Mutating a minibinder against a bacterial tRNA methyltransferase

The target is bacterial tRNA (cytidine(34)-2'-O)-methyltransferase.

Target sequence: MSHIAQEKTLKIALYQPDIPQNLGAMMRLCACMGASLDIIEPCGFLWDARKIRQSAMDYYDKITITRHNSWNDFIDLYQGKHRIILMSTKTETPYADFKFQQDDILLAGRESAGVPENVHESVNNRICIPMKHGLRSLNIVNATSMILGEAIRQTEWTT

Starting binder, 65 residues: DFKEDLKQVIKYFENDIKSFEKVIEKYVKNGGKGDKKFIKQVKRVIDSAKRTLKVLERVLEEHLQ

Every structure and outcome described here is computed, and none is measured.

The first step, V9I+V45T, seems in the model to favor complex formation relative to the starting design. In the binder's first helix, Ile9 keeps the valine's contacts with the target's Leu29 and Cys32 but leaves Arg28. In the second helix, Thr45 stays against the target's Tyr95 and releases Pro130, while nearby Ser48 gains a hydrogen bond to that tyrosine. A better fit at either site could be responsible, and both mutations are carried forward.

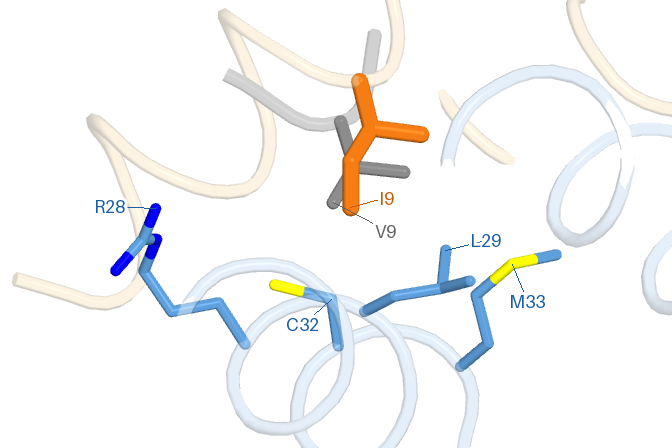
V9I beside the target's Arg28, Leu29, Cys32 and Met33, with the old side chain gray, the new one orange and target residues blue. Only one of the repeated predictions is pictured each time, with dashes for its possible hydrogen bonds; some don't hold up in repeat predictions, and the text doesn't count them.

After D5N+F13Y, the binder is predicted to bind more loosely than the best design so far. Asp5, in the first helix, makes a salt bridge with the target's Arg28 and a hydrogen bond to its Tyr59, and neutral Asn5 loses both. Tyr13 keeps the phenylalanine's packing against the target's Ser145 and Met146 and adds a hydrogen bond to the Ser145 backbone. The lost charge is the likelier cost, and the pair is dropped.

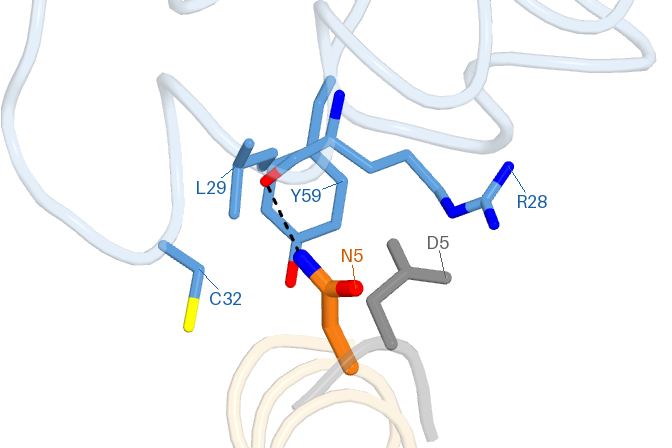
D5N with the target's Arg28, Leu29, Cys32 and Tyr59.

Adding T52V+V55I is expected to make binding much weaker. These second-helix positions move from the target's Gly149 and Trp157, respectively, toward its Met33 as the whole binder shifts, and Asp5 loses its hydrogen bond. The more hydrophobic pair apparently fits poorly in the original orientation, and it is not kept.

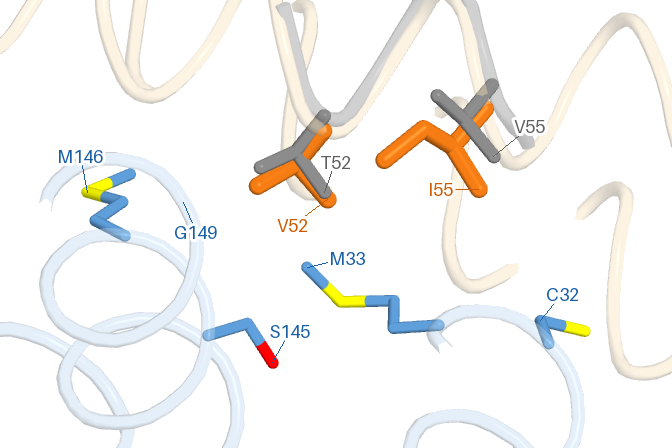
T52V+V55I near the target's Cys32, Met33, Ser145, Met146 and Gly149, with the old binder laid onto the new pose.

The computed outcome of R44Y+R51Q is strongly negative for binding. In the second helix, Arg44 had formed a salt bridge with the target's Asp97, while Arg51 lay against the target's Arg153 despite their like charges. The variant cannot be placed reliably, so its contacts are unknown. Losing the salt bridge may outweigh any relief from repulsion, and both arginines stay.

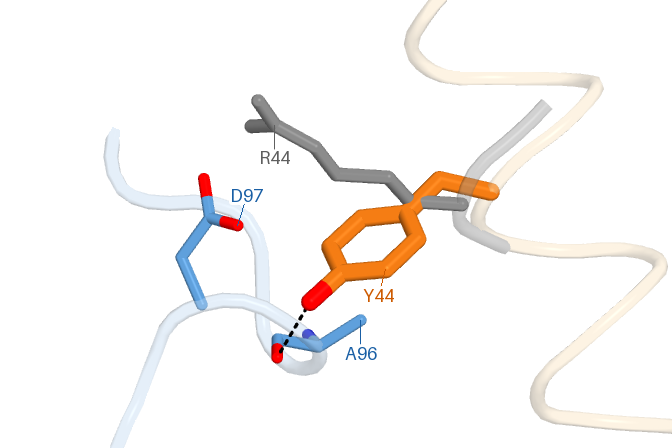
R44Y with the target's Ala96 and Asp97.

Under D1E+L6M, predicted binding is about the same. At the binder's tip, Asp1 only grazes the target's Tyr59, and Glu1 comes near the like charge of its Asp58. Met6 rests more fully against the target's Cys32 than leucine did, but with no net benefit the pair is left behind.

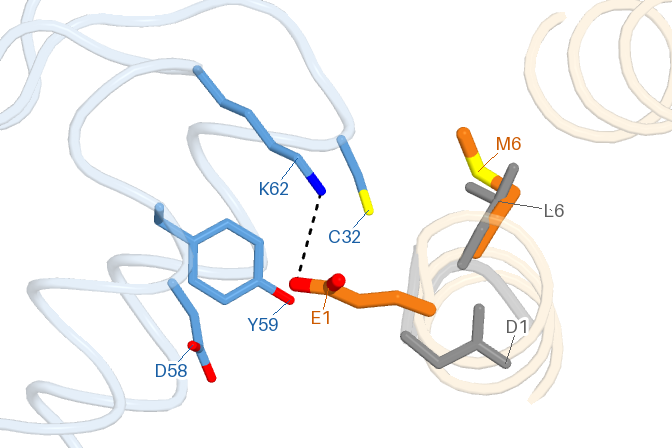
D1E+L6M with the target's Cys32, Asp58, Tyr59 and Lys62.

When introduced into this binder, Q41K+S48Q is predicted to impair binding severely. Gln41 had rested against the target's Pro94 and Pro130, and Ser48 had hydrogen-bonded to its Tyr95 and Glu150. No dependable arrangement emerges for the variant, which is discarded. Glutamine may be too long for the serine's place, though the new charge at 41 could also be at fault.

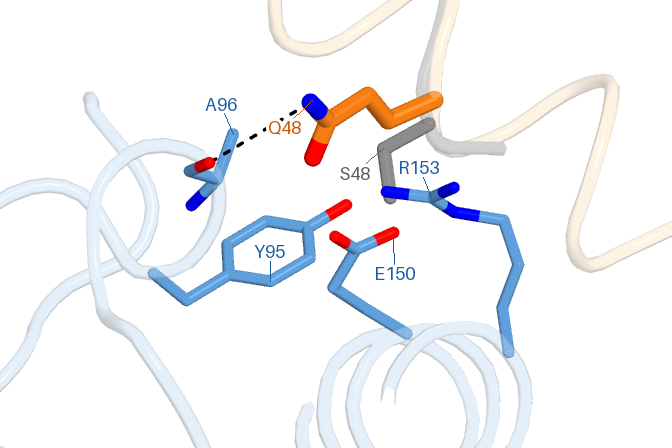
S48Q with the target's Tyr95, Ala96, Glu150 and Arg153.

Relative to the best design so far, F13V+R44V seems to strongly disfavor the modelled complex. Val13 hardly reaches the target's Ser145 and loses Met146, while Val44 only brushes the target's Ala96 and cannot pair with Asp97. Valine looks too short for either job, and neither mutation is retained.

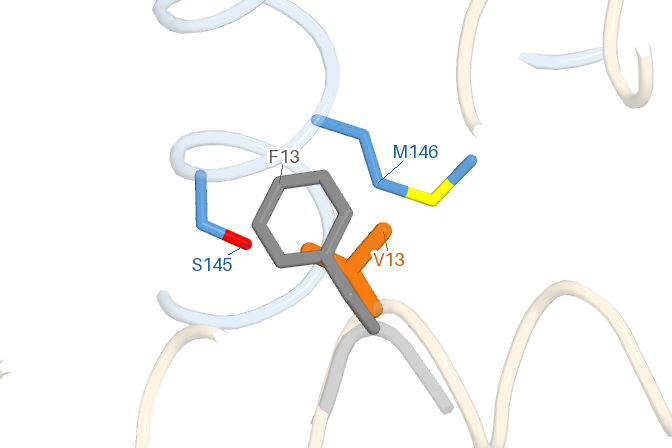
F13V with the target's Ser145 and Met146.

After D16N+T52V, the binder is predicted to bind more tightly. In the first helix, Asn16 preserves the aspartate's hydrogen bond to the target's Asn142 and its contact with Met146, and adds Leu138. A neutral amide plausibly suits those hydrophobic neighbors better than a charge. Val52 extends from the target's Gly149 to Arg153 and Trp157, although Ser48 lets go of Tyr95. Both mutations are carried forward. Since valine works here, the earlier setback with T52V probably arose from Ile55 or from that combination.

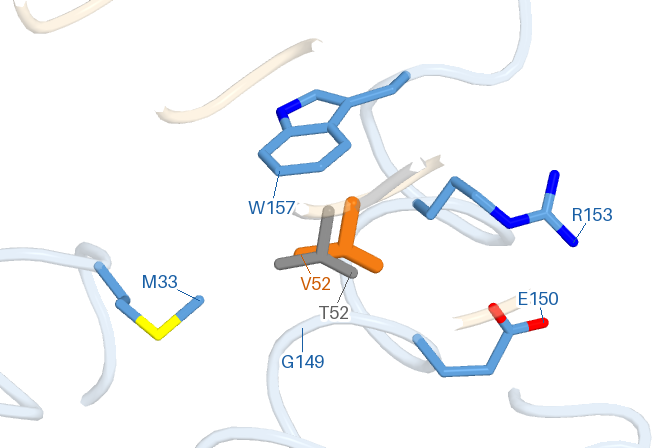
T52V with the target's Met33, Gly149, Glu150, Arg153 and Trp157.

Adding D1S+V42A is expected to make little difference to binding. Ser1 merely skims the target's Asp58 and Tyr59, and position 42, in the second helix, has no lasting target contact as valine or alanine. Both seem peripheral, and the best design so far stands.

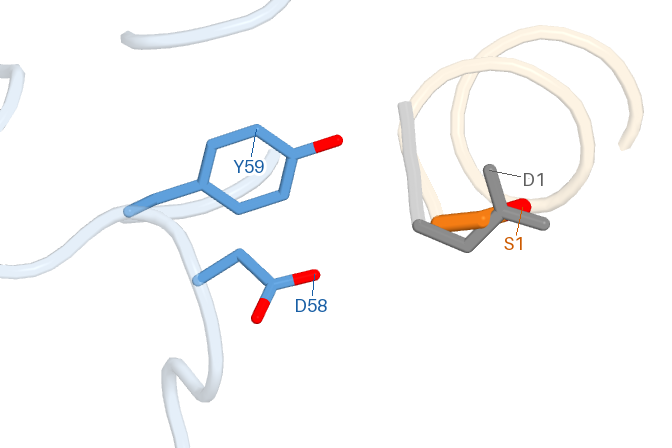
D1S with the target's Asp58 and Tyr59.

The computed result for V42A+V59M is essentially flat. Ala42 again stays clear of the target. Late in the second helix, Met59 reaches the target's Cys32 and Trp157, which valine did not, but apparently too lightly to matter. Neither is adopted.

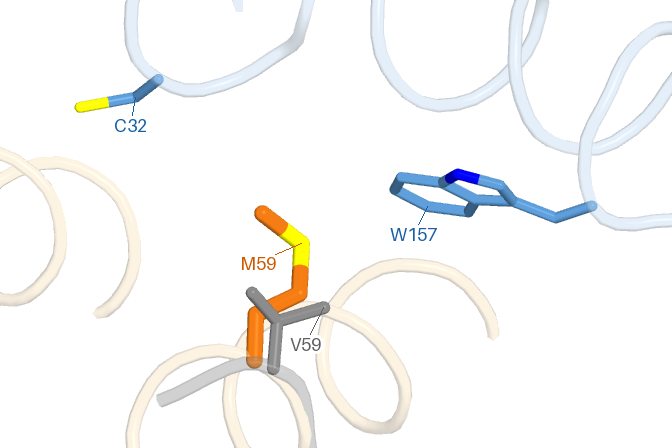
V59M with the target's Cys32 and Trp157.

Under F13Y+Y27A, modelled binding is about unchanged, so the pair is not taken up. Tyr13 again preserves the ring's packing and hydrogen-bonds to the backbone of the target's Ser145, while position 27 has no consistent target contact before or after. This tolerance of tyrosine points further to D5N as the earlier liability, although the background now differs.

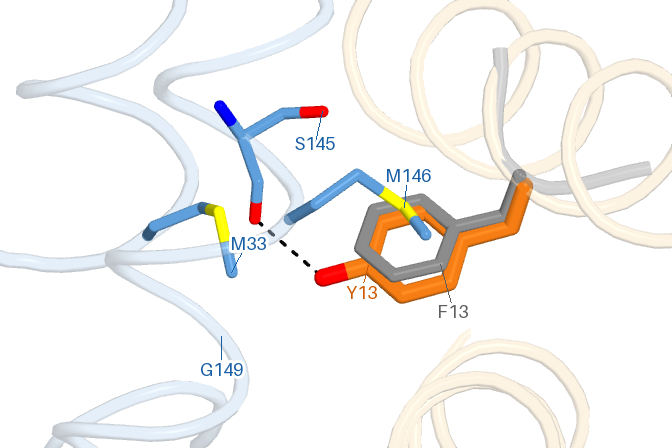
F13Y with the target's Met33, Ser145, Met146 and Gly149.

Introducing F13R+F38E is expected to impair binding greatly, and the model finds no trustworthy placement. Besides the ring at 13, this removes Phe38, which lies early in the second helix against the target's Pro130, Met131 and Lys132. Charged side chains are probably poor substitutes on these largely nonpolar surfaces, and both phenylalanines stay.

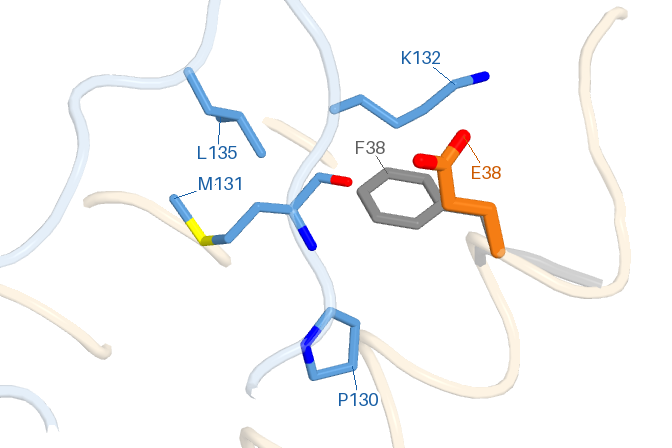
F38E near the target's Pro130, Met131, Lys132 and Leu135, with the variant laid onto the earlier design's pose.

Y12Q+V42A seems to leave predicted complex formation unaffected. In the first helix, Gln12 lies against the target's Asn142 just as tyrosine did, and Ala42 remains out of contact. The ring at 12 appears dispensable, but the best design so far is unchanged.

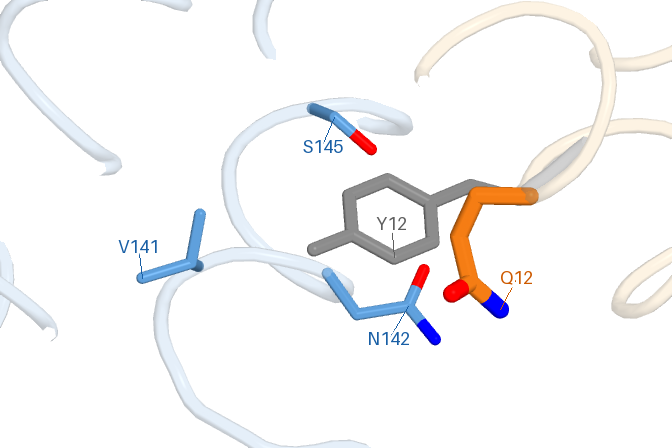
Y12Q with the target's Val141, Asn142 and Ser145.

After I9F+F38G, the binder is predicted to bind far more loosely. Phe9 keeps the target's Leu29 but trades Cys32 for Ala25 and Arg28, and Gly38 loses the target loop altogether. The binder shifts, and Asp5 no longer nestles against the target's Arg28. Extra bulk at one site and a gap at the other may both contribute, and the pair is dropped.

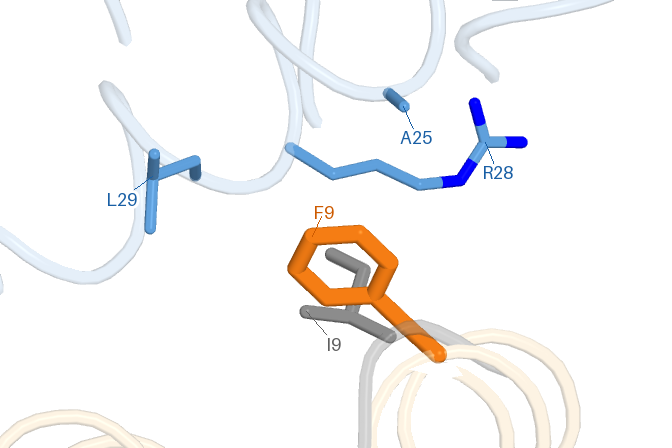
I9F near the target's Ala25, Arg28 and Leu29, with the old binder laid onto the new pose.

Adding D1V+F38W is expected to weaken binding. Val1 gains contact with the target's Tyr59. Trp38 keeps the target's Lys132 but exchanges Pro130 and Met131 for His133 and Leu135, while the binder's Phe20 loses the target's Ile129 and Met131. As position 1 has been forgiving, the larger ring is the main suspect. Neither mutation is kept.

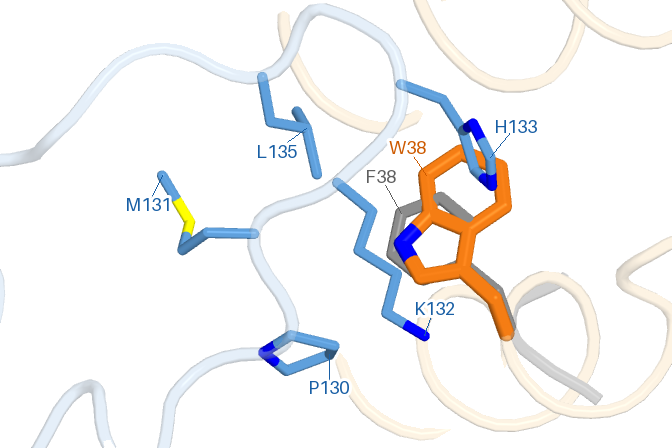
F38W with the target's Pro130, Met131, Lys132, His133 and Leu135.

For F13D+V55T, the computed outcome is strongly negative. Asp13 hydrogen-bonds to the target's Ser145 but gives up the ring's packing there and against Met146, whereas Thr55 still meets the target's Trp157. The missing ring is the likelier cause, and the variant is set aside.

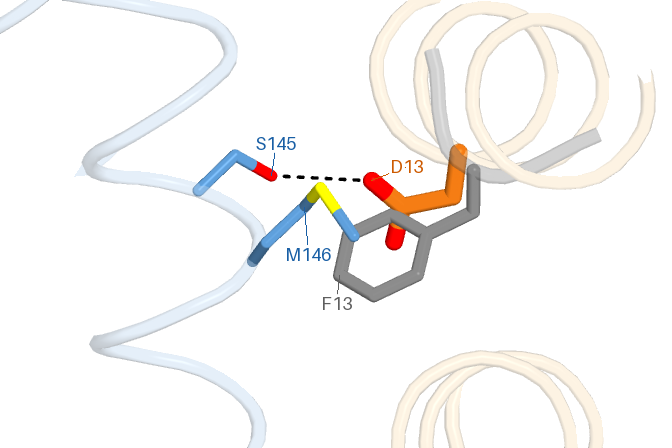
F13D with the target's Ser145 and Met146.

Under L6F+V55M, predicted binding is much as before. Phe6 makes fuller contact with the target's Cys32, and Met55 spreads from its Trp157 to Ile152 and Arg153, but the binder's Val52 loses that tryptophan. Flexible methionine may fit where isoleucine seemed not to, yet the pair earns no place in the design.

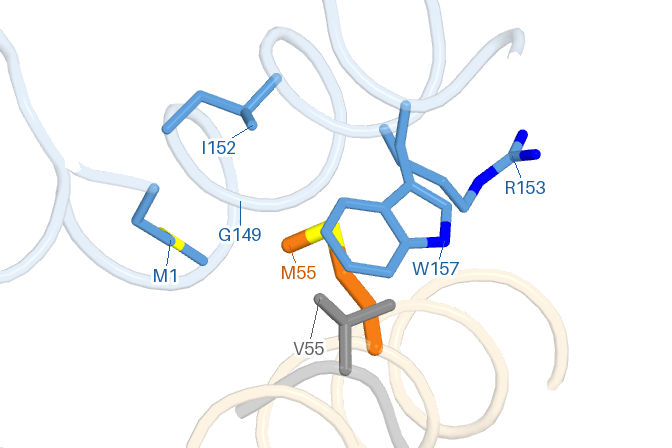
V55M with the target's Met1, Gly149, Ile152, Arg153 and Trp157.

When introduced, F38Q+Q41Y is predicted to impair binding. Tyr41 retains the glutamine's contacts with the target's Pro94 and Pro130, but Gln38 makes only glancing contact with its Met131 and His133. Lost packing at 38 is the probable explanation, and the pair is not retained.

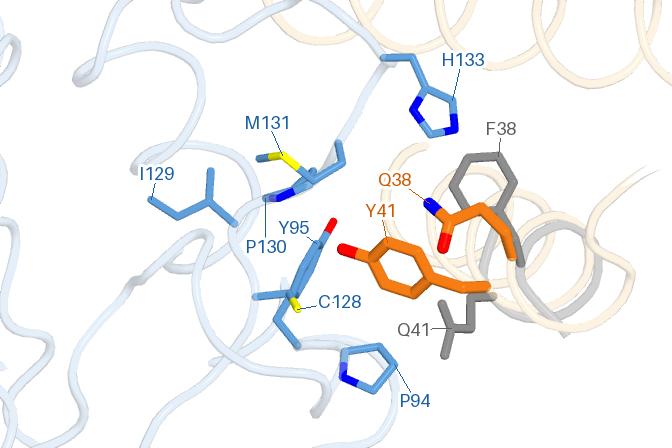
F38Q+Q41Y with the target's Pro94, Tyr95, Cys128, Ile129, Pro130, Met131 and His133.

Relative to the best design so far, I9R+S48F seems in the model to disfavor complex formation sharply. The binder adopts a different orientation in which neither new side chain holds the target, forfeiting Ile9's contacts with the target's Leu29 and Cys32 and Ser48's hydrogen bond to its Glu150. A charge on a hydrophobic patch or a ring in a small polar site could each do this, and both are discarded.

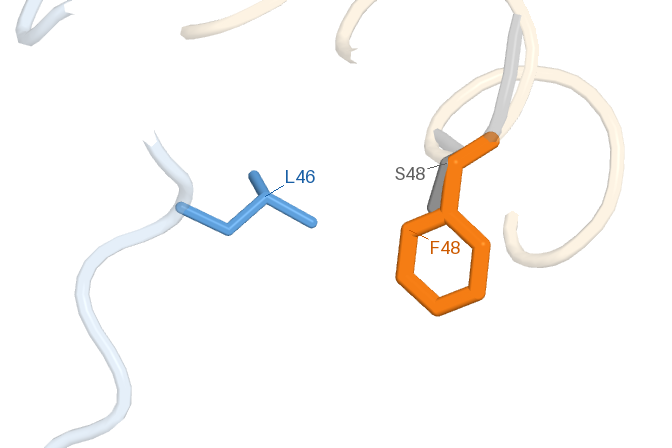
S48F and the target's Leu46, with the old binder laid onto the new pose.

The best design overall carries V9I+D16N+V45T+T52V. It is predicted to bind far better than the start, with a confidently modelled interface.

Final sequence: DFKEDLKQIIKYFENNIKSFEKVIEKYVKNGGKGDKKFIKQVKRTIDSAKRVLKVLERVLEEHLQ

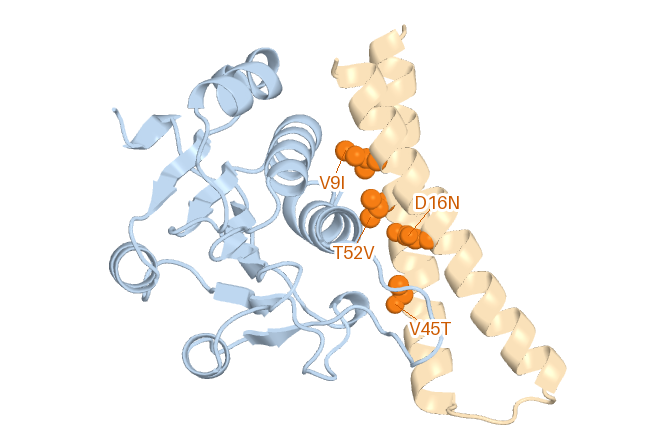
The whole final complex, with the target pale blue, the binder pale orange and the side chains that differ from the start as orange spheres.

Mutations always came in pairs, so preferences at single positions are inferences. Along the binder's first helix, the predictions favor an acid at 5 for the target's Arg28 and Tyr59, a medium aliphatic residue at 9 for Leu29 and Cys32, phenylalanine or tyrosine at 13 for Ser145 and Met146, and a neutral hydrogen-bonding residue at 16 for Asn142. Phe20, never varied, adds packing against the target's Ile129, Met131 and Met146.

Along the second helix, they favor phenylalanine at 38 for the target's Pro130 to Lys132 loop, arginine at 44 for Asp97, threonine at 45 beside Tyr95, a small polar residue at 48 for Glu150, and valine at 52 with valine or methionine at 55 near Trp157. Binder positions 1, 6, 12, 27, 42 and 59 appear tolerant but offer little. The predictions argue against removing the charges at 5 and 44, losing the ring at 13, replacing Phe38 even with tryptophan, enlarging Ser48, putting a ring or charge at 9, and pairing Ile55 with Val52.